Client: The target is a DUF86 domain-containing protein from Leptospira.

Target sequence: MFAEFLFYCKELEKFIYQNQIQEFEENSQDAFFAEQFLEMIHKESLKIPASEKAKYPKVPWKKIDSFWQEDLARAYEYIDRRALYSICAHEIPRIIKEWK

Starting nanobody: QVQLQESGGGLVQAGGSLRLSCTTSGFTDRIFVLSWFRQAPGEEREFVGAIVSRLNYTDYADSVEGRFTISRDNAKNTFYLQMNSLKTEDTAVYYCARTSRLMRKPLRSLGDRVWGQGTQVTVSS

Backbone model:
Amino acid sequence: MFAEFLFYCKELEKFIYQNQIQEFEENSQDAFFAEQFLEMIHKESLKIPASEKAKYPKVPWKKIDSFWQEDLARAYEYIDRRALYSICAHEIPRIIKEWK
Amino acid sequence: QVQLQESGGGLVQAGGSLRLSCTTSGFTDRIFVLSWFRQAPGEEREFVGAIVSRLNYTDYADSVEGRFTISRDNAKNTFYLQMNSLKTEDTAVYYCARTSRLMRKPLRSLGDRVWGQGTQVTVSS
């Protein structure tokens, strides 16, 4: 049920860690890849029934299912890079830990 | 060990189409960059296009955009380069290359890739 969702979460975590990414530069390839990972995580989350999501209440399903819209609010054609980094480097690893 | 094998090269008339294949084996990571490059005699290797497996990302050289498409066969660890509207200047040895995993290197970079042996494409007028 959660296999593809967790796959993309773990791959994003690996991408950040293995490449020692500590921030996203404006319009960088790294940020674009991170957004693509989040898009896949979002799409896989939408396939999961609410009853299954209820088993993991510490996972921020509402944020994920909205594609982190409030967190990533764009201004003047730019995504909030600090919010993007915090999601990828901090939130995603905490989500993964809920399946221990 | 890790290997790439190109196939599908040959002789084709200008305006025609050809599909190249690249089969990968021995790799462990499921997300990586798969690229096509080409080299005409006396020239350096030139970027043709790249795809990031399982993500929604492709990149194509201006000279081939709209004519060439990279795709994946989900079942066979095989990637394709579909070449349409071929021109004589597309004549080259075509190489596939892939990274071991998704890295911070530019998609058009030659470095940190495993290369196939190449397949000859000849476009006659």

Consultant: Every structure and binding outcome here is a computed prediction, not a measurement.

Client: Numbering each chain sequentially, what does the nanobody mutation L102N do?

Consultant: Predicted affinity falls sharply. L102 in CDR3 nestles against the target's F15, F33 and F37, whereas the asparagine variant has no reliable pose. A polar amide probably suits this aromatic patch poorly.

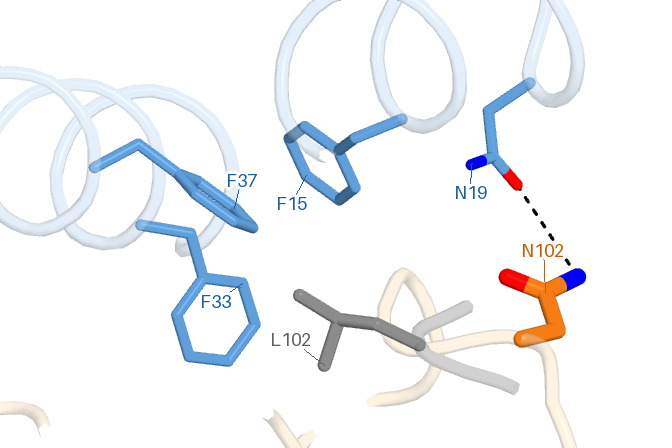
L102N beside target F15, F33 and F37, with the old side chain gray, the new one orange and target residues blue. These views use one predicted model apiece and draw its polar contacts as dashes; only those that persist from model to model count as bonds in the text.

Client: And L102H?

Consultant: It ranks far lower, with no dependable placement. Histidine offers a ring, but its polarity and shape seem a poor substitute for leucine among those phenylalanines.

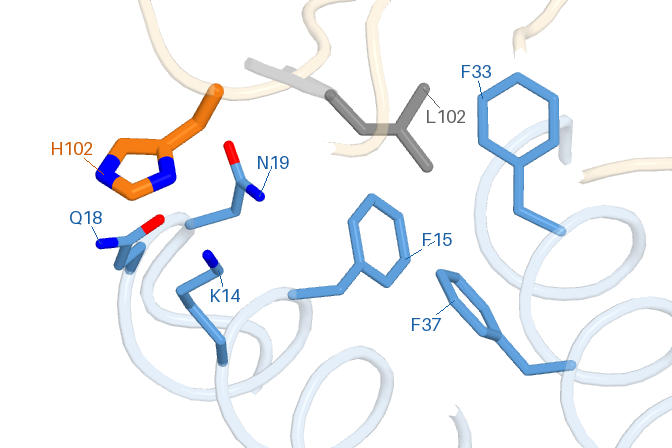
L102H overlaid on the earlier pose, near target F15, F33 and F37.

Client: What about D29N in CDR1?

Consultant: It is predicted to impair binding. Removing the charge relieves repulsion from target E11 but sacrifices a salt bridge to target K14, and asparagine only grazes target F7. The binder's R30 also loses its hold on target E4 and F7, so the cost may be shared.

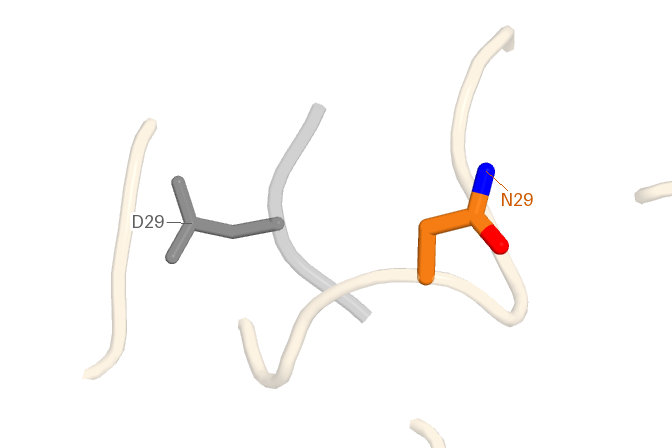
D29N, with the old binder overlaid on the new pose.

Client: How does L55M fare in CDR2?

Consultant: It ranks much lower. Leucine rests against target Q36 and F37, while methionine yields no trustworthy pose. Both are hydrophobic, which suggests that shape matters here too.

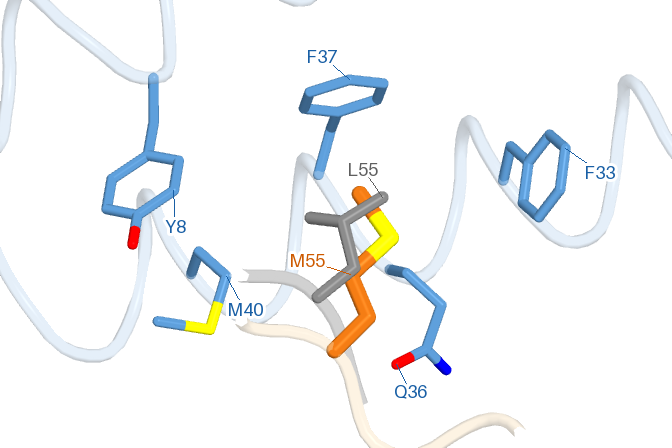
L55M near target Q36, F37 and M40.

Client: What happens with I31V?

Consultant: Predicted affinity rises, and this becomes the parent sequence. The smaller CDR1 side chain keeps target F7, E11 and F37 but leaves Y8. Binder R54 gains a backbone hydrogen bond with that tyrosine, and binder R101 and L102 gain hydrogen bonds with target N19, although R30 loses its salt bridge to target E4. Trimming a methyl group may let the loops settle better.

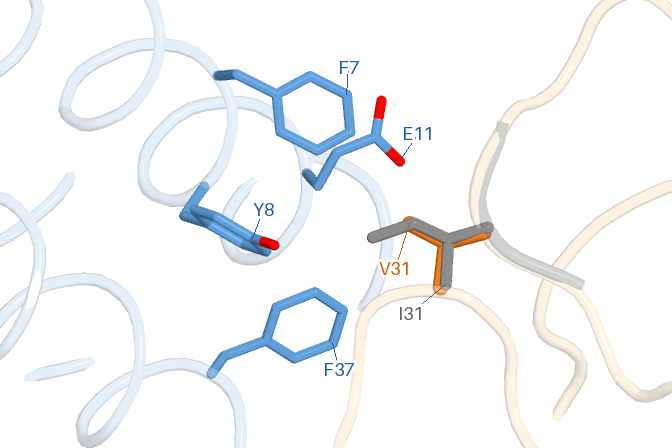
I31V among target F7, Y8, E11 and F37.

Client: On that parent, what does L55E do?

Consultant: Predicted affinity falls steeply, and no credible pose emerges. Placing a carboxylate where leucine meets target Q36 and F37 probably carries a heavy cost in shedding water.

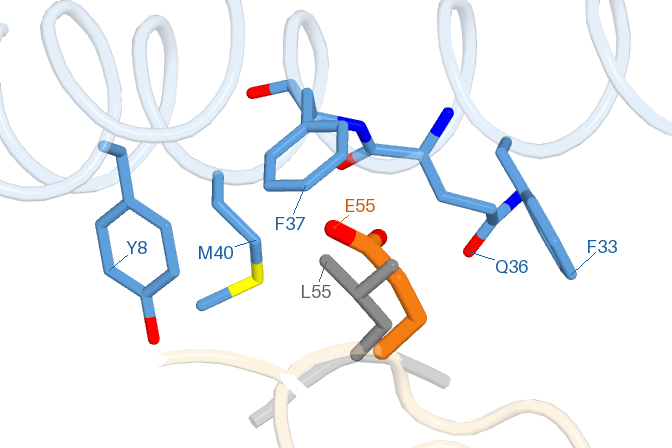
L55E superimposed on the earlier pose, beside target Q36 and F37.

Client: And R30G in CDR1?

Consultant: It ranks lower. Glycine gives up arginine's packing against target F7. New backbone hydrogen bonds form with target E11 and Q36, but the binder's D29 salt bridge goes, as do CDR3 contacts with target I21 and Q29. A more flexible loop may unsettle the wider interface.

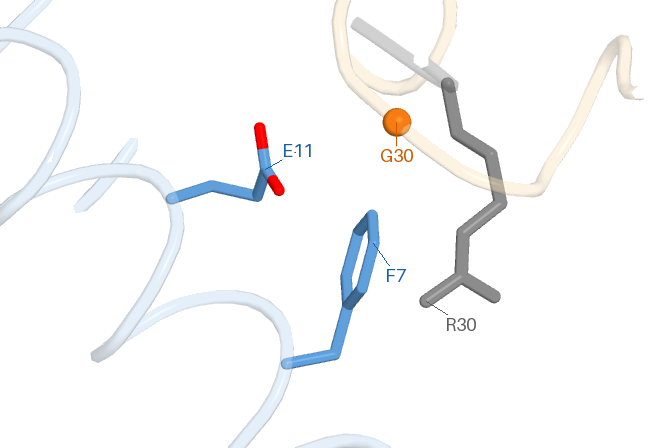
R30G beside target F7 and E11.

Client: What does L102F give?

Consultant: A large fall in predicted affinity. Leucine's packing against target F15, F33 and F37 gives way to an uncertain pose. Phenylalanine is hydrophobic but may be too bulky here.

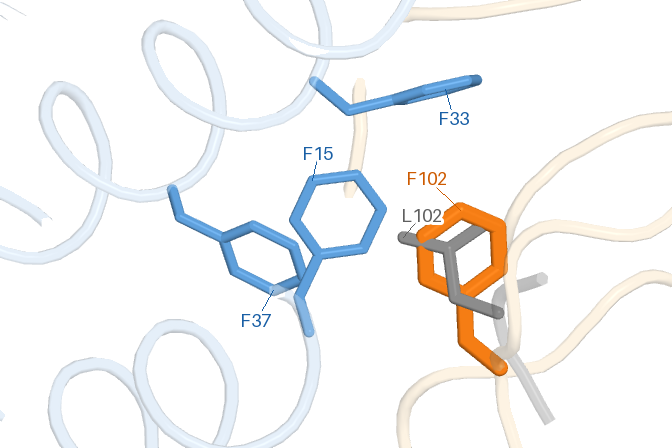
L102F facing target F15, F33 and F37.

Client: What about L102N+P106G, both in CDR3?

Consultant: The pair ranks far lower and cannot be placed reliably. P106 only brushes target Q29 in the parent. L102N alone was already very costly and could account for this, but the glycine's effect is not isolated.

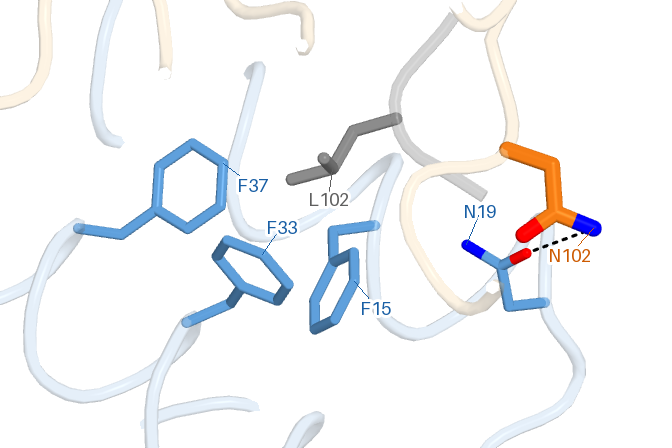
L102N from this pair, near target F15, N19, F33 and F37.

Client: How does R30L+R101N compare?

Consultant: It is predicted to impair binding. L30 makes only glancing contact with target F7, and binder D29 loses its salt bridge. In CDR3, R101 lies against target Q18 and hydrogen-bonds to N19, whereas asparagine just hydrogen-bonds to Q18. Either mutation could be responsible.

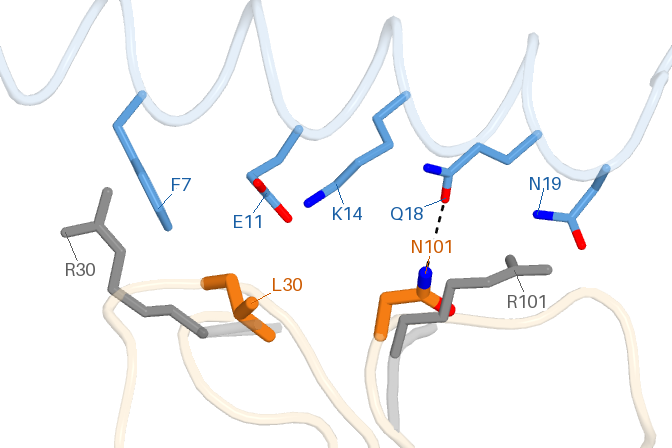
R30L+R101N with target F7, E11, K14, Q18 and N19.

Client: And R30F?

Consultant: Predicted affinity is essentially unchanged, so the parent stays. The ring skims target F7 and E11, and binder V31 gains a backbone hydrogen bond with E11. D29 again loses target K14, so that loss alone seems insufficient to explain the other position 30 results.

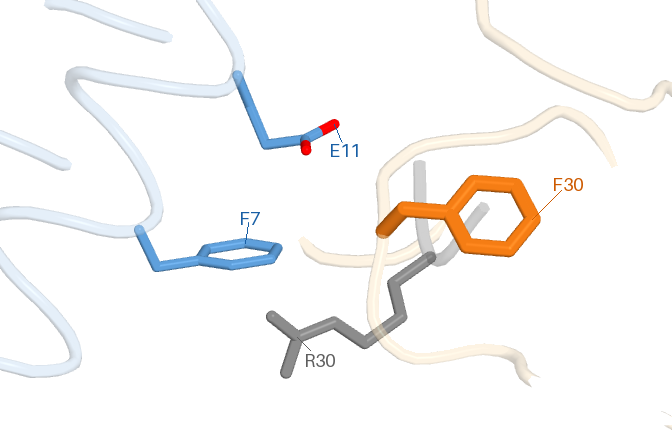
R30F next to target F7 and E11.

Client: What does M103D do in CDR3?

Consultant: It ranks higher and joins I31V in the parent sequence. Both side chains make only marginal contact with target F15, N19 and Q29, with aspartate also brushing F33. Binder R104 even loses a backbone hydrogen bond with N19. These contacts do not explain the gain.

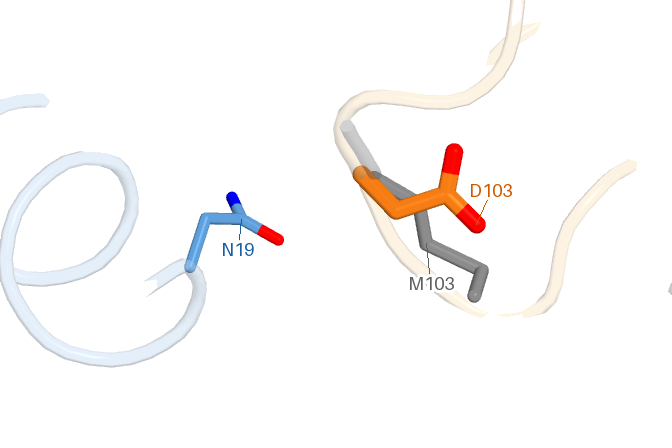
M103D near target N19.

Client: What about N56P+L107I?

Consultant: The pair is predicted to improve binding, and both mutations carry forward. In CDR2, N56 hardly reaches the target, while proline sits against its Q36 and M40. In CDR3, isoleucine keeps target F33 and trades a backbone hydrogen bond with Q29 for packing. Binder R104 also gains a hydrogen bond to target N19's backbone. Added packing or a stiffer CDR2 may help, but neither mutation can be credited alone.

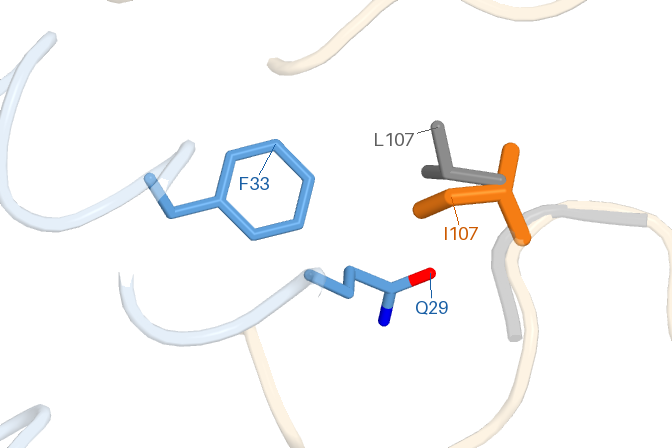
L107I from this pair, beside target Q29 and F33.

Client: How does the round with L55I+Y57R go?

Consultant: Predicted affinity falls sharply. I55 adds target M40 to leucine's contacts. Nearby in CDR2, arginine replaces tyrosine's packing against target F32 and F33 with a hydrogen bond to Q36 and a salt bridge to E39. The pose shifts, and binder D29, P56 and R101 lose contacts. The new polar bonds apparently cannot compensate, though the two mutations' effects are inseparable.

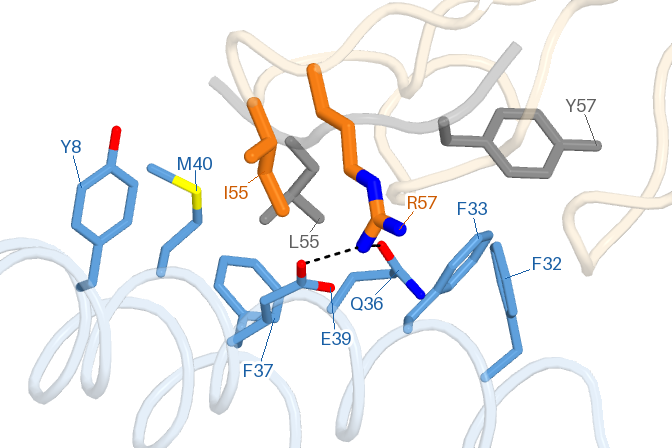
L55I+Y57R with target F32, F33, Q36, F37, E39 and M40.

Client: And L55Y+I107L?

Consultant: It ranks much lower, without a convincing pose. Position 107 merely returns to a leucine that earlier parents accommodated against target F33. Suspicion therefore falls on tyrosine crowding target Q36 and F37, although this round does not isolate it.

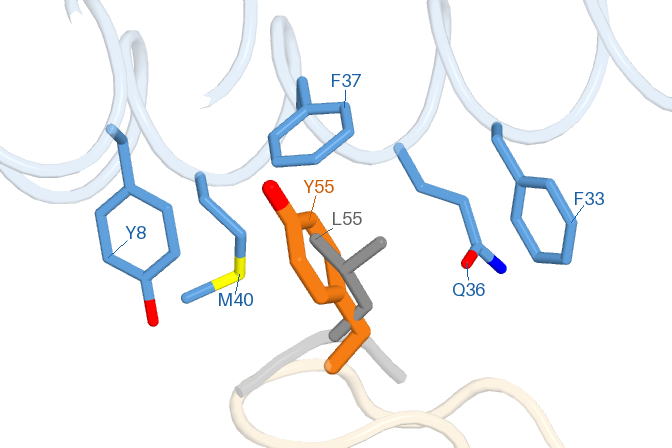
L55Y laid over the earlier pose, near target Q36, F37 and M40.

Client: What happens with R104G in CDR3?

Consultant: It ranks about level, and the parent is kept. Arginine lies along target N19, I21 and D30, with a hydrogen bond to N19's backbone and a salt bridge to D30. Glycine retains only faint contact, so those interactions may bring little net benefit.

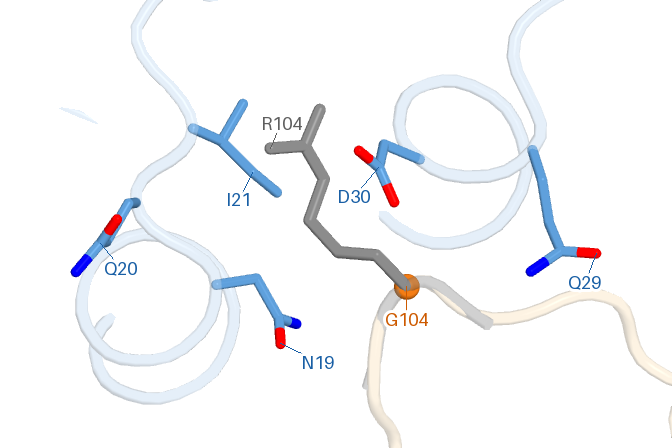
R104G near target N19, I21 and D30.

Client: And R104Y?

Consultant: Predicted affinity falls. Tyrosine keeps arginine's packing partners and adds target F15 and a backbone hydrogen bond with Q29, but loses the salt bridge and the N19 hydrogen bond. Glycine loses those too without penalty, so accommodating the rigid ring is a likelier cost.

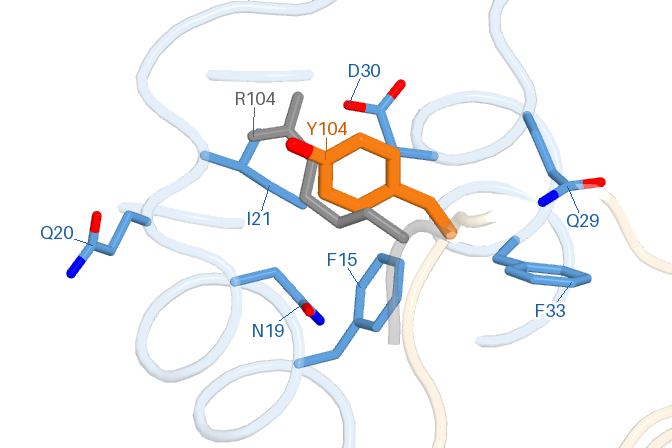
R104Y among target F15, N19, I21, Q29 and D30.

Client: What does L102F do on the current parent?

Consultant: It ranks lower, though by less than on the earlier parent. This time the ring settles against target F15, F33 and F37, but the backbone hydrogen bond with N19 disappears. Binder R101 and I107 lose packing against target Q18 and Q29 respectively, while P56 gains a backbone hydrogen bond with target Q36. The extra bulk may nudge CDR3 out of place.

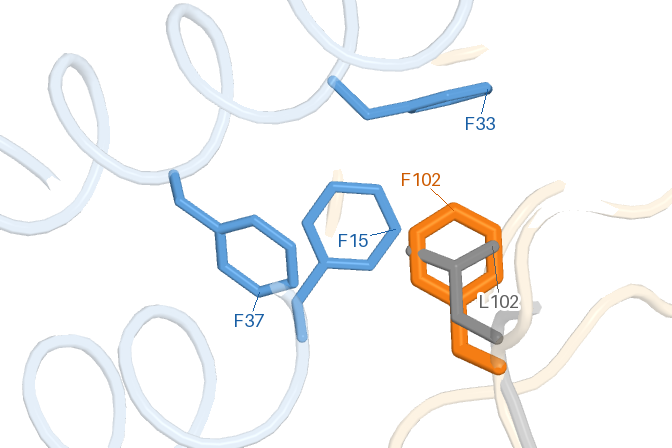
L102F alongside target F15, F33 and F37.

Client: Which design ranks highest overall?

Consultant: The one carrying I31V+N56P+M103D+L107I. It ranks far above the start, with a confidently predicted interface.

Its sequence is: QVQLQESGGGLVQAGGSLRLSCTTSGFTDRVFVLSWFRQAPGEEREFVGAIVSRLPYTDYADSVEGRFTISRDNAKNTFYLQMNSLKTEDTAVYYCARTSRLDRKPIRSLGDRVWGQGTQVTVSS

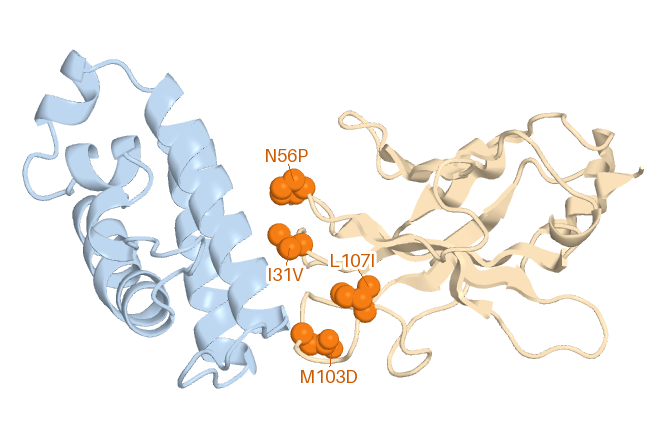
The whole final complex, with the target pale blue, the binder pale orange and side chains that differ from the start as orange spheres.

Client: So what does this target want from a binder?

Consultant: The predictions favor closely fitted hydrophobic side chains over the target's helical F15, F33 and F37. Leucine at binder positions 55 and 102 outranks every replacement tried. Around them, the favored design uses V52, aromatic Y57 and I107 against target F33, proline at 56 against target Q36 and M40, and a compact valine at 31 against target F7 and E11.

At the edges, they favor aspartate at binder positions 29 and 103, with R101 retained beside target Q18 and N19. Binder position 30 accepts arginine or phenylalanine, and 104 arginine or glycine. They argue against polar or bulkier replacements for the two leucines, methionine at 55, glycine at 30 and tyrosine at 104, and suggest caution in trading aromatic packing for a salt bridge.